# Substitutions in an antibody Fv against a carrier domain-containing protein

The target is a carrier domain-containing protein, and the sequence used here may be just one domain of it. The site combines helical surface with a loop and presents both hydrophobic and charged side chains.

Target sequence: MTAGTEARSALRGRVAELVSGATDGELTGTELLADGGSLTALGVTSLAFLRLIDTVEEEFGIILDLDGPFRFLDDLDGLVDHIAELTGDGEDHG

Starting Fv: VH: QVQLVQSGAEVKKPGASVKVSCKASGYNVFDFSIHWVRQAPGQGLEWMGRIGRHDRDRKYAPRLQDRVTMTRDTSTSTVYMELSSLRSEDTAVYYCAREGFTEGYGLAYWGQGTTVTVSS VL: DVVMTQSPLSLPVTLGQPASISCKSSQSLVDSYGYSYLNWFQQRPGQSPRRLIYEASNRDSGVPDRFSGSGSGTDFTLKISRVEAEDVGVYYCMQNLESPQTFGQGTRLEIK

Backbone model:
Amino acid sequence: MTAGTEARSALRGRVAELVSGATDGELTGTELLADGGSLTALGVTSLAFLRLIDTVEEEFGIILDLDGPFRFLDDLDGLVDHIAELTGDGEDHG
Amino acid sequence: QVQLVQSGAEVKKPGASVKVSCKASGYNVFDFSIHWVRQAPGQGLEWMGRIGRHDRDRKYAPRLQDRVTMTRDTSTSTVYMELSSLRSEDTAVYYCAREGFTEGYGLAYWGQGTTVTVSS
Amino acid sequence: DVVMTQSPLSLPVTLGQPASISCKSSQSLVDSYGYSYLNWFQQRPGQSPRRLIYEASNRDSGVPDRFSGSGSGTDFTLKISRVEAEDVGVYYCMQNLESPQTFGQGTRLEIK
Repeated sequence: MTAGTEARSALRGRVAELVSGATDGELTGTELLADGGSLTALGVTSLAFLRLIDTVEEEFGIILDLDGPFRFLDDLDGLVDHIAELTGDGEDHG
Repeated sequence: QVQLVQSGAEVKKPGASVKVSCKASGYNVFDFSIHWVRQAPGQGLEWMGRIGRHDRDRKYAPRLQDRVTMTRDTSTSTVYMELSSLRSEDTAVYYCAREGFTEGYGLAYWGQGTTVTVSS
Repeated sequence: DVVMTQSPLSLPVTLGQPASISCKSSQSLVDSYGYSYLNWFQQRPGQSPRRLIYEASNRDSGVPDRFSGSGSGTDFTLKISRVEAEDVGVYYCMQNLESPQTFGQGTRLEIK
């Protein structure tokens, strides 16, 4: 286990909380962390996704590019990886 | 519920410019890219370019890049396409279209079209 | 630019019979995640284009199940299992893998 793995795990937890908040708590952080899968299949609506995007951009000081397939937003781990890539944490992590 | 409503028909002389508006409702215009596609009479569809989610994110078709400008006005939820140095071959119906989100990447929503006629 | 070639360009069909439209791209439209950057549009006379299919095979909401898309790589097909009068119009494929996004020439479907 590296420091990067622990930082990613903490980020994953935080992002799960942001997803939960975007759904007004209809999905809990625990549910989201337990078994990753399609957020759309779990019931996350387009409006919740837009709230999530706004919250993520504000929290992490980043810009999410939505020109492309919806795959990175529809998966908790995909979103986490994308945020980590954009924040850089000062490293060459892709 | 997503709607794109475009400005009315225009008649222009060669050498002039035209600016077509596309007003979005049912979503925040800042959230998604708006594309412009034109169709000359009896012809197919030609992609002109897009203006992205963020104000400086623009991409234009190489054939038009010297003559086309796309802008947006956040206060009115409106995107504009301006085409300069008009020629008779620019006579077409001009459509705005929005990328899909959860409903799938692609031009999911279309405006009603704006006819631009360029004649002497 | 990715060239999109449709066939046939003119498609007269008897009501109730199937129709099939081919679209071929000058390069693969499939990315490493398996996404196919291929869309189908219908344009009825005097109307704006309407998306029918995204990602080669996914029907848009409200599109009748008689429409289906298939294919991968460079070869794609739109099928209408039983043509109805309301299907008259021009059908376009479009790639959105690379800029500029490009359309096929269109296939005009008419009732015999």

Numbering runs sequentially along each chain and follows no antibody scheme. On the target, the helical part of the site includes F49, L50, I53, D54, E57 and R71 to D74, while the loop residues include I63, D65 to F70, and D75.

Every structure and binding outcome below is a computational prediction, not a measurement. Each candidate is compared with the working design, meaning the best one so far.

## 1. Heavy-chain H54->I/Y105->N

H54->I/Y105->N in the heavy chain is predicted to impair binding severely. In the starting Fv, Y105 lies against target D67, G68 and P69, while H54 only grazes target E57 and I63. The candidate cannot be placed reliably, so its contacts offer no explanation.

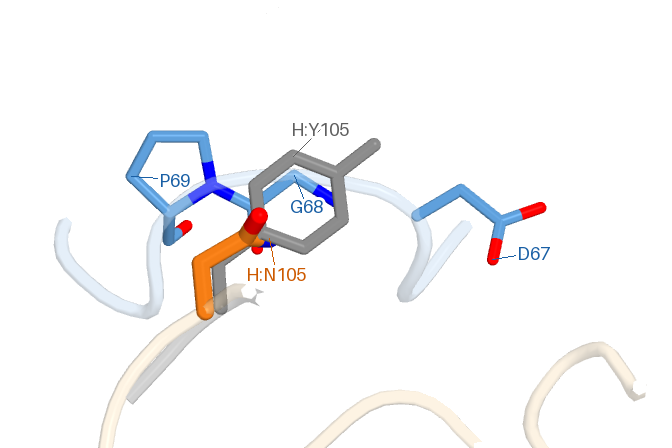
Heavy-chain Y105->N is overlaid on the earlier pose, with the old side chain gray, the new one orange, and target D67, G68 and P69 blue. In every panel, a dashed line is a polar contact in that particular model; the text follows the consensus of the predictions, so the two can differ.

## 2. Heavy-chain E99->G/Y105->S

Heavy-chain E99->G/Y105->S is computed to be highly favorable and gives the new working design. E99 sat at the edge of target D67, so glycine may relieve repulsion between the acids. S105 hydrogen-bonds to the backbone of target G68, the pose shifts, and heavy-chain H35 gains a hydrogen bond to target D67. Either substitution could account for the gain.

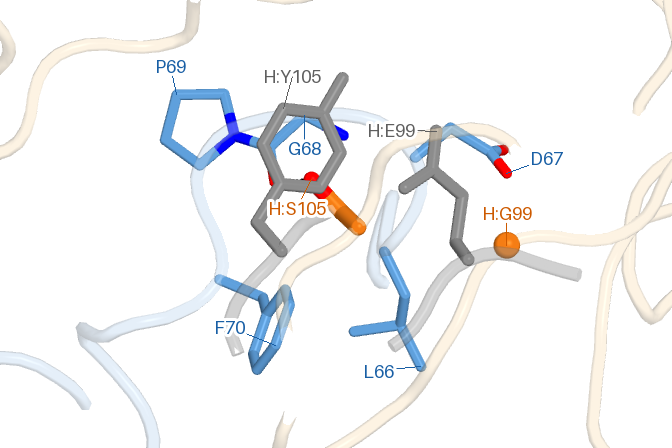
Heavy-chain E99->G/Y105->S is shown beside target L66 through F70.

## 3. Heavy-chain R50->Y, light-chain Y37->E/N96->R

With heavy-chain R50->Y and light-chain Y37->E/N96->R, the Fv is expected to be a weaker binder. Tyrosine still touches target D67 but cannot replace the salt bridges from heavy-chain R50 to target D65 and D67, a plausible cost. Light-chain E37 keeps contact with target P69. Light-chain R96 hydrogen-bonds to the target loop backbone, while heavy-chain S105 loses its own bond there.

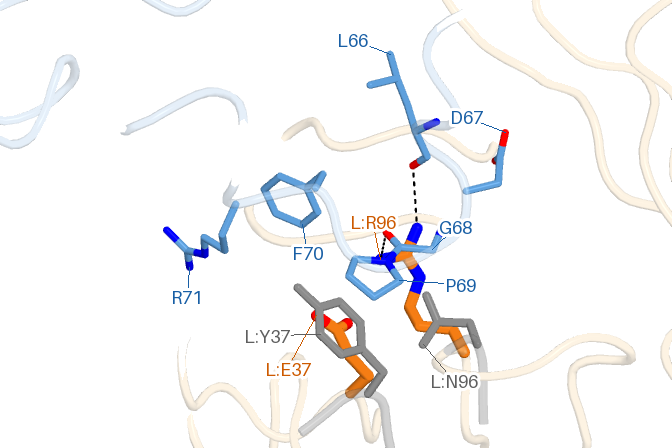
Light-chain Y37->E/N96->R appears with target L66 through R71.

## 4. Heavy-chain G104->A/S105->F, light-chain N96->S

Heavy-chain G104->A/S105->F with light-chain N96->S is computed to be unfavorable. Hydrogen bonds to the target backbone disappear, from heavy-chain S105 to G68 and from light-chain N96 to D67. Heavy-chain F105 rests on target F70 and heavy-chain A104 makes no lasting contact, which apparently does not compensate.

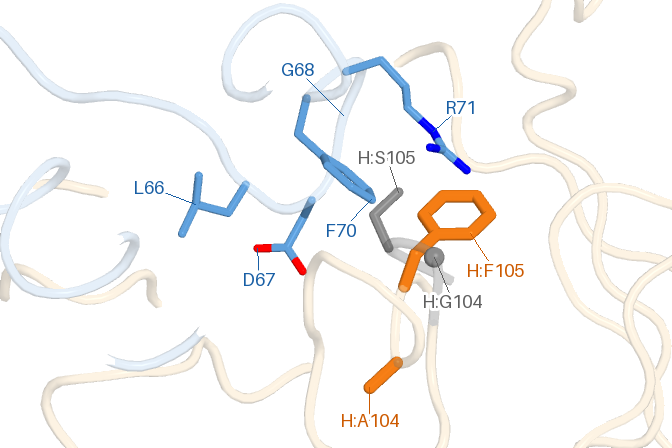
Heavy-chain G104->A/S105->F is drawn near target D67, G68, F70 and R71.

## 5. Heavy-chain D31->A/R56->Y/S105->E

The candidate carrying heavy-chain D31->A/R56->Y/S105->E is expected to be a much weaker binder. In the working design these residues meet target L50, I63 and the loop around D67, respectively. No dependable pose emerges afterward. Glutamate next to target D67 could be repelled, but the other substitutions may matter too.

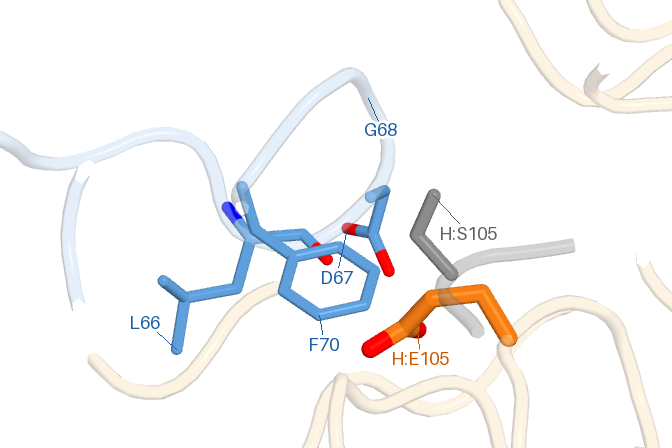
Heavy-chain S105->E is shown with target L66, D67, G68 and F70.

## 6. Heavy-chain K59->R, light-chain D31->I

Pairing heavy-chain K59->R with light-chain D31->I is predicted to impair binding greatly. Beforehand, the lysine forms a salt bridge with target D65 and the aspartate touches target P69. Arginine preserves the charge and isoleucine could in principle sit against proline, so the old contacts do not explain the drop, and the new pose is too uncertain to read.

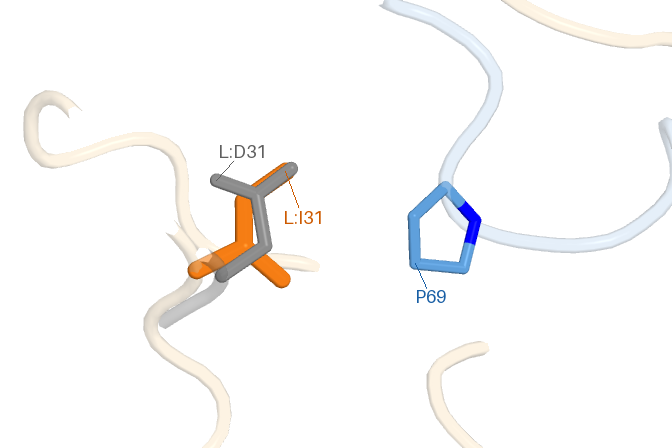
Light-chain D31->I is superimposed on the earlier pose beside target P69.

## 7. Heavy-chain T102->F/S105->Y, light-chain L97->F

Heavy-chain T102->F/S105->Y with light-chain L97->F is predicted to improve binding, and all three carry forward. Where threonine hardly reached the target, heavy-chain F102 lies against target F49, F70, R71 and D74. A large ring plausibly suits this partly aromatic patch, although its effect is not isolated.

Heavy-chain Y105 contacts target F70, and light-chain F97 takes over the contact with target P69. Light-chain Y37 gains a hydrogen bond to the target F70 backbone, while light-chain N96 loses its bond to target D67. Since tyrosine is back, serine at heavy-chain 105 appears dispensable.

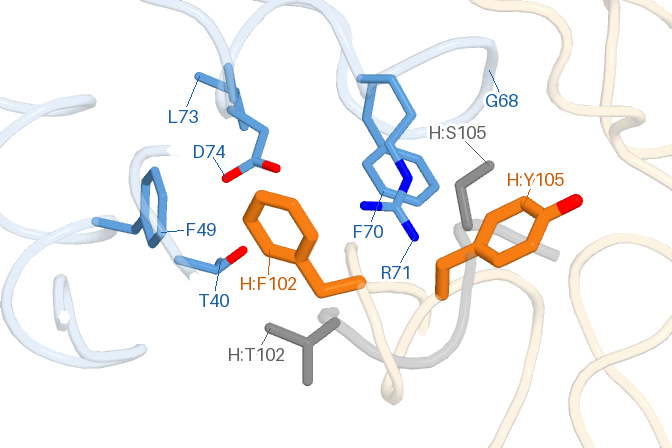
Heavy-chain T102->F/S105->Y is shown among target F49, G68, F70, R71 and D74.

## 8. Heavy-chain R53->A/R56->L

Heavy-chain R53->A/R56->L is computed to be strongly unfavorable. R53 lies along target I53 and forms salt bridges with target D54 and E57, none of which alanine retains. The Fv shifts, so that heavy-chain position 56 moves from target I63 to L50 and heavy-chain S33 loses its hydrogen bond to target D67. Removing positive charge opposite an acidic helix is a likely cause.

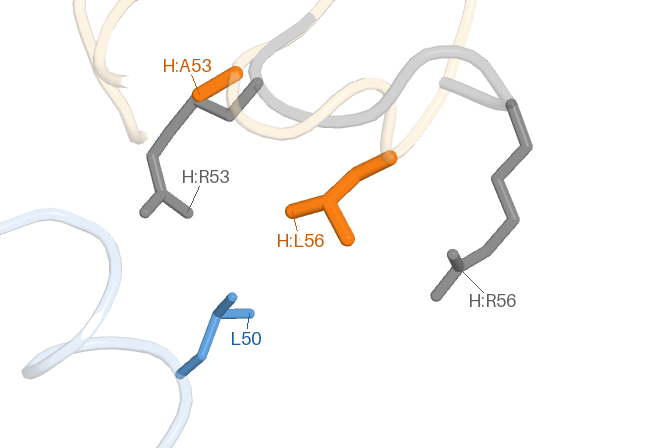
Heavy-chain R53->A/R56->L appears near target L50, with the old binder overlaid on the new pose.

## 9. Heavy-chain Y105->F, light-chain Y33->T

Combining heavy-chain Y105->F with light-chain Y33->T is expected to give a weaker binder. Either ring at heavy-chain 105 contacts target F70. Light-chain Y33, however, spans target R71, F72 and D75 and hydrogen-bonds to the last, whereas threonine reaches only R71. That shorter reach is the more visible explanation.

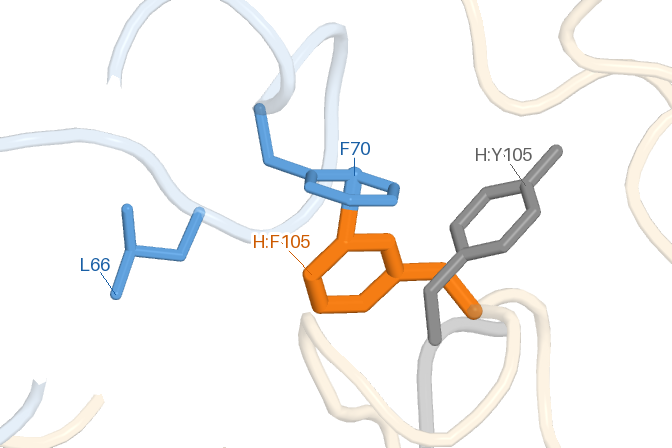
Heavy-chain Y105->F is drawn with target L66 and F70.

## 10. Heavy-chain S33->K, light-chain D31->W

Heavy-chain S33->K plus light-chain D31->W is predicted to impair binding sharply. The serine hydrogen-bonds to target D67, and the aspartate just brushes target P69 and R71. Lysine looks complementary to an acid, but both replacements are much larger and may not fit. Without a trustworthy pose, that remains a guess.

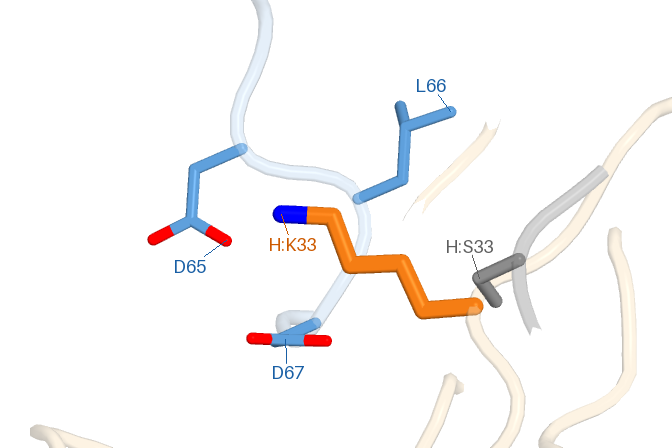
Heavy-chain S33->K is shown beside target D65, L66 and D67.

## 11. Light-chain Y37->R/N96->R

Light-chain Y37->R/N96->R is computed to be very unfavorable. Y37 covers target P69 and F70 and hydrogen-bonds to the backbone of target F70 and R71, while N96 skims the loop. The candidate has no convincing placement. Neighboring arginines may crowd and repel each other even near an acidic target.

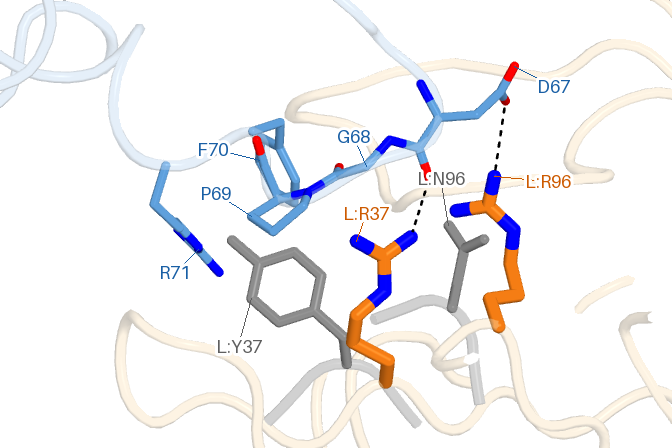
Light-chain Y37->R/N96->R appears alongside target D67 through R71.

## 12. Light-chain Y35->E/N96->K

With light-chain Y35->E/N96->K, the Fv is expected to be a weaker binder. E35 still touches target R71 but forms no salt bridge, and the same is true of K96 at target D67. Some contacts appear elsewhere, but heavy-chain F32 leaves target L50 and heavy-chain H54 leaves target E57 and I63. The added charges seem to bring too little to offset this.

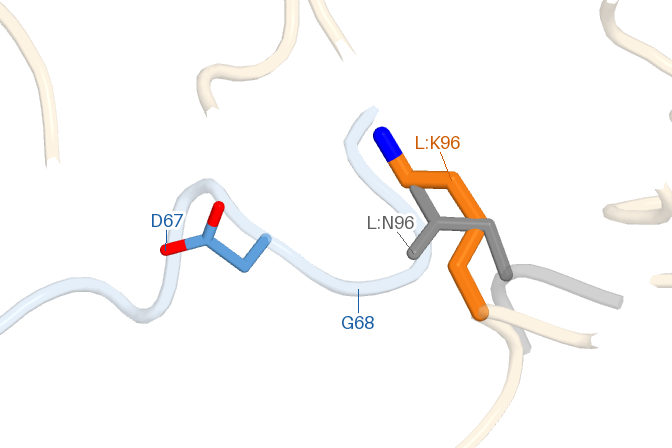
Light-chain N96->K is drawn next to target D67 and G68.

## 13. Heavy-chain F30->T, light-chain Y37->L

Heavy-chain F30->T with light-chain Y37->L is predicted to improve binding, and both join the working design. The contacts do not show why. Neither residue at heavy-chain 30 engages the target steadily, and leucine keeps target P69 while giving up the tyrosine's backbone hydrogen bonds. Light-chain D31 settles against target P69, and heavy-chain F102 loses target R71.

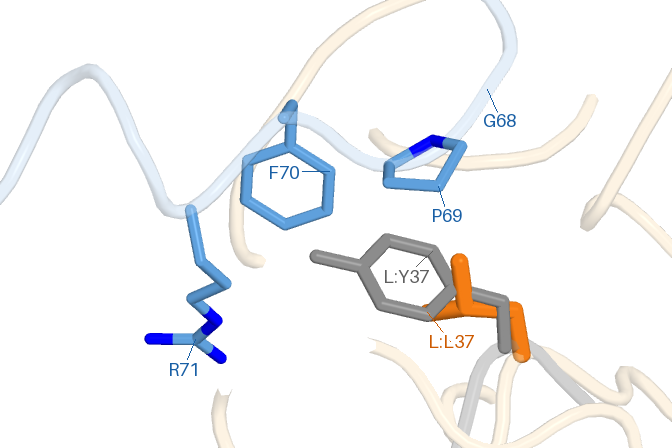
Light-chain Y37->L is shown with target G68 through R71.

## 14. Heavy-chain R53->K, light-chain Y35->G/L37->V

The combination of heavy-chain R53->K and light-chain Y35->G/L37->V is expected to be a far weaker binder. Lysine keeps the salt bridge to target D54 but misses E57, perhaps because it lacks arginine's broad charged group. Glycine abandons target R71, valine scarcely reaches target P69, and light-chain Y33 loses its hydrogen bond to target D75. These losses probably add up.

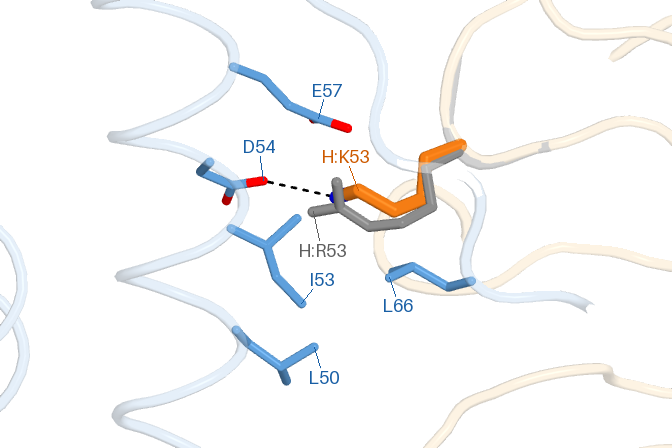
Heavy-chain R53->K appears with target L50, I53, D54 and E57.

## 15. Heavy-chain D31->I/R53->L

Heavy-chain D31->I/R53->L is computed to be markedly unfavorable, and no reliable complex results. Isoleucine might suit target L50, which heavy-chain D31 touches, but leucine cannot pair with target D54 and E57. This fits a need for heavy-chain R53, though that residue never changes alone.

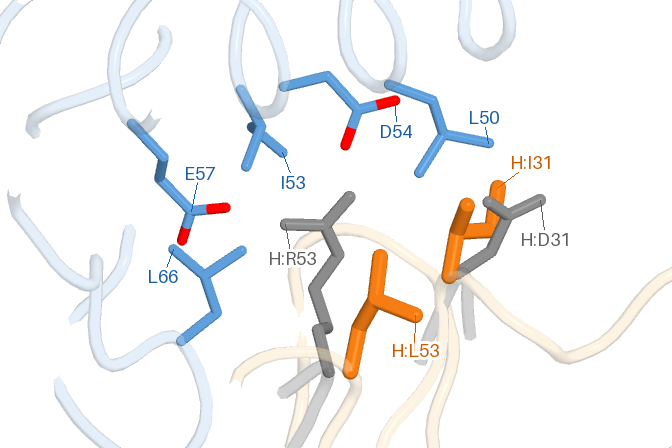
Heavy-chain D31->I/R53->L is laid over the earlier pose near target L50, I53, D54 and E57.

## 16. Light-chain Y33->H/E55->I/N96->R

Light-chain Y33->H/E55->I/N96->R is predicted to impair binding badly. Histidine keeps the hydrogen bond to target D75 but loses target F72, and isoleucine removes the salt bridge to target R71. Arginine adds hydrogen bonds to the loop backbone, yet heavy-chain F32 and F101 lose target L50, and heavy-chain F102 loses target F70. The local gain may come at the expense of hydrophobic packing.

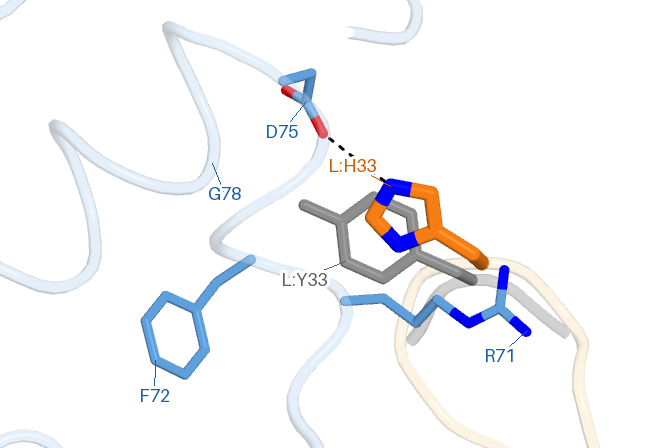
Light-chain Y33->H is shown with target R71, F72, D75 and G78.

## 17. Heavy-chain G100->P/F102->V

Heavy-chain G100->P/F102->V is expected to give a much weaker binder. Proline adds contact with target D67 and F70, but valine holds only target F49, losing F70 and D74. Between them, heavy-chain F101 comes away from target F70 and L73. A stiffer backbone and a smaller side chain could both disturb the fit of CDR-H3.

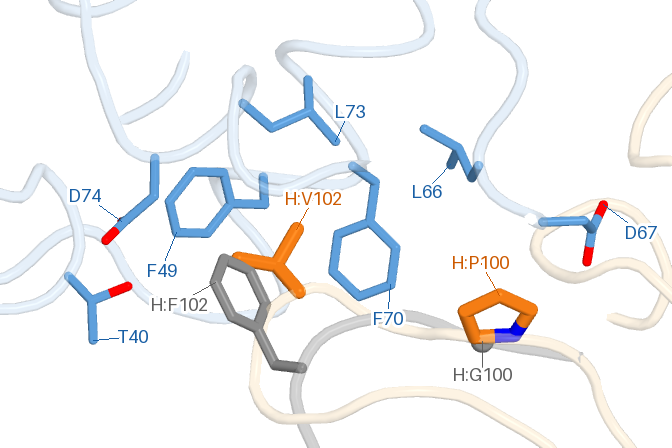
Heavy-chain G100->P/F102->V is drawn among target F49, D67, F70, L73 and D74.

## The resulting design and what the target wants

Candidate 13 is the best overall and is expected to be a much stronger binder than the starting Fv. It carries heavy-chain F30->T/E99->G/T102->F and light-chain Y37->L/L97->F.

Final Fv: VH: QVQLVQSGAEVKKPGASVKVSCKASGYNVTDFSIHWVRQAPGQGLEWMGRIGRHDRDRKYAPRLQDRVTMTRDTSTSTVYMELSSLRSEDTAVYYCARGGFFEGYGLAYWGQGTTVTVSS VL: DVVMTQSPLSLPVTLGQPASISCKSSQSLVDSYGYSLLNWFQQRPGQSPRRLIYEASNRDSGVPDRFSGSGSGTDFTLKISRVEAEDVGVYYCMQNFESPQTFGQGTRLEIK

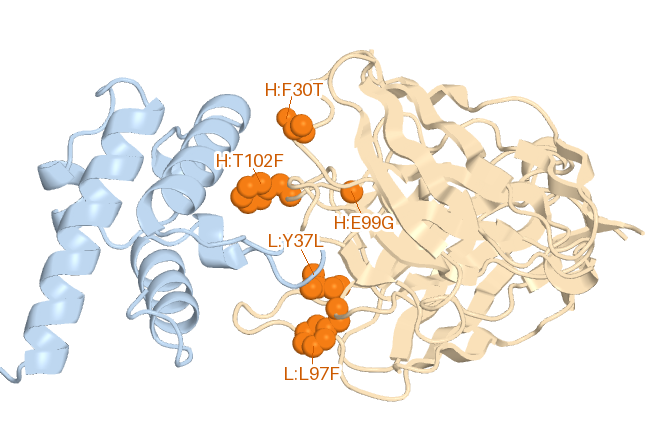
The final complex shows the target in pale blue and the binder in pale orange, with side chains that differ from the start as orange spheres.

The predictions favor an aromatic CDR-H3. Heavy-chain F101 covers target F49, L50, I53, L66, F70 and L73, with heavy-chain F102 and Y105 extending the packing around target F70. Beside these rings, they favor well-placed positive charge: heavy-chain R53 for target D54 and E57, heavy-chain R50 for target D65 and D67, and heavy-chain K59 for target D65. Target D67 also takes hydrogen bonds from heavy-chain S33 and H35, and the preferred designs have glycine instead of an acid at heavy-chain 99.

On the light chain, the favored arrangement puts hydrophobic L37 and F97 against target P69, the Y33 and Y35 rings along target R71, and acidic E55 in a salt bridge with that arginine. Light-chain Y33 also hydrogen-bonds to target D75.

The predictions argue against replacing heavy-chain R53, shrinking heavy-chain F102 or light-chain Y33 and Y35, and adding charge at light-chain 37 or 96. Every candidate changes several residues at once, so these preferences are inferences from combinations.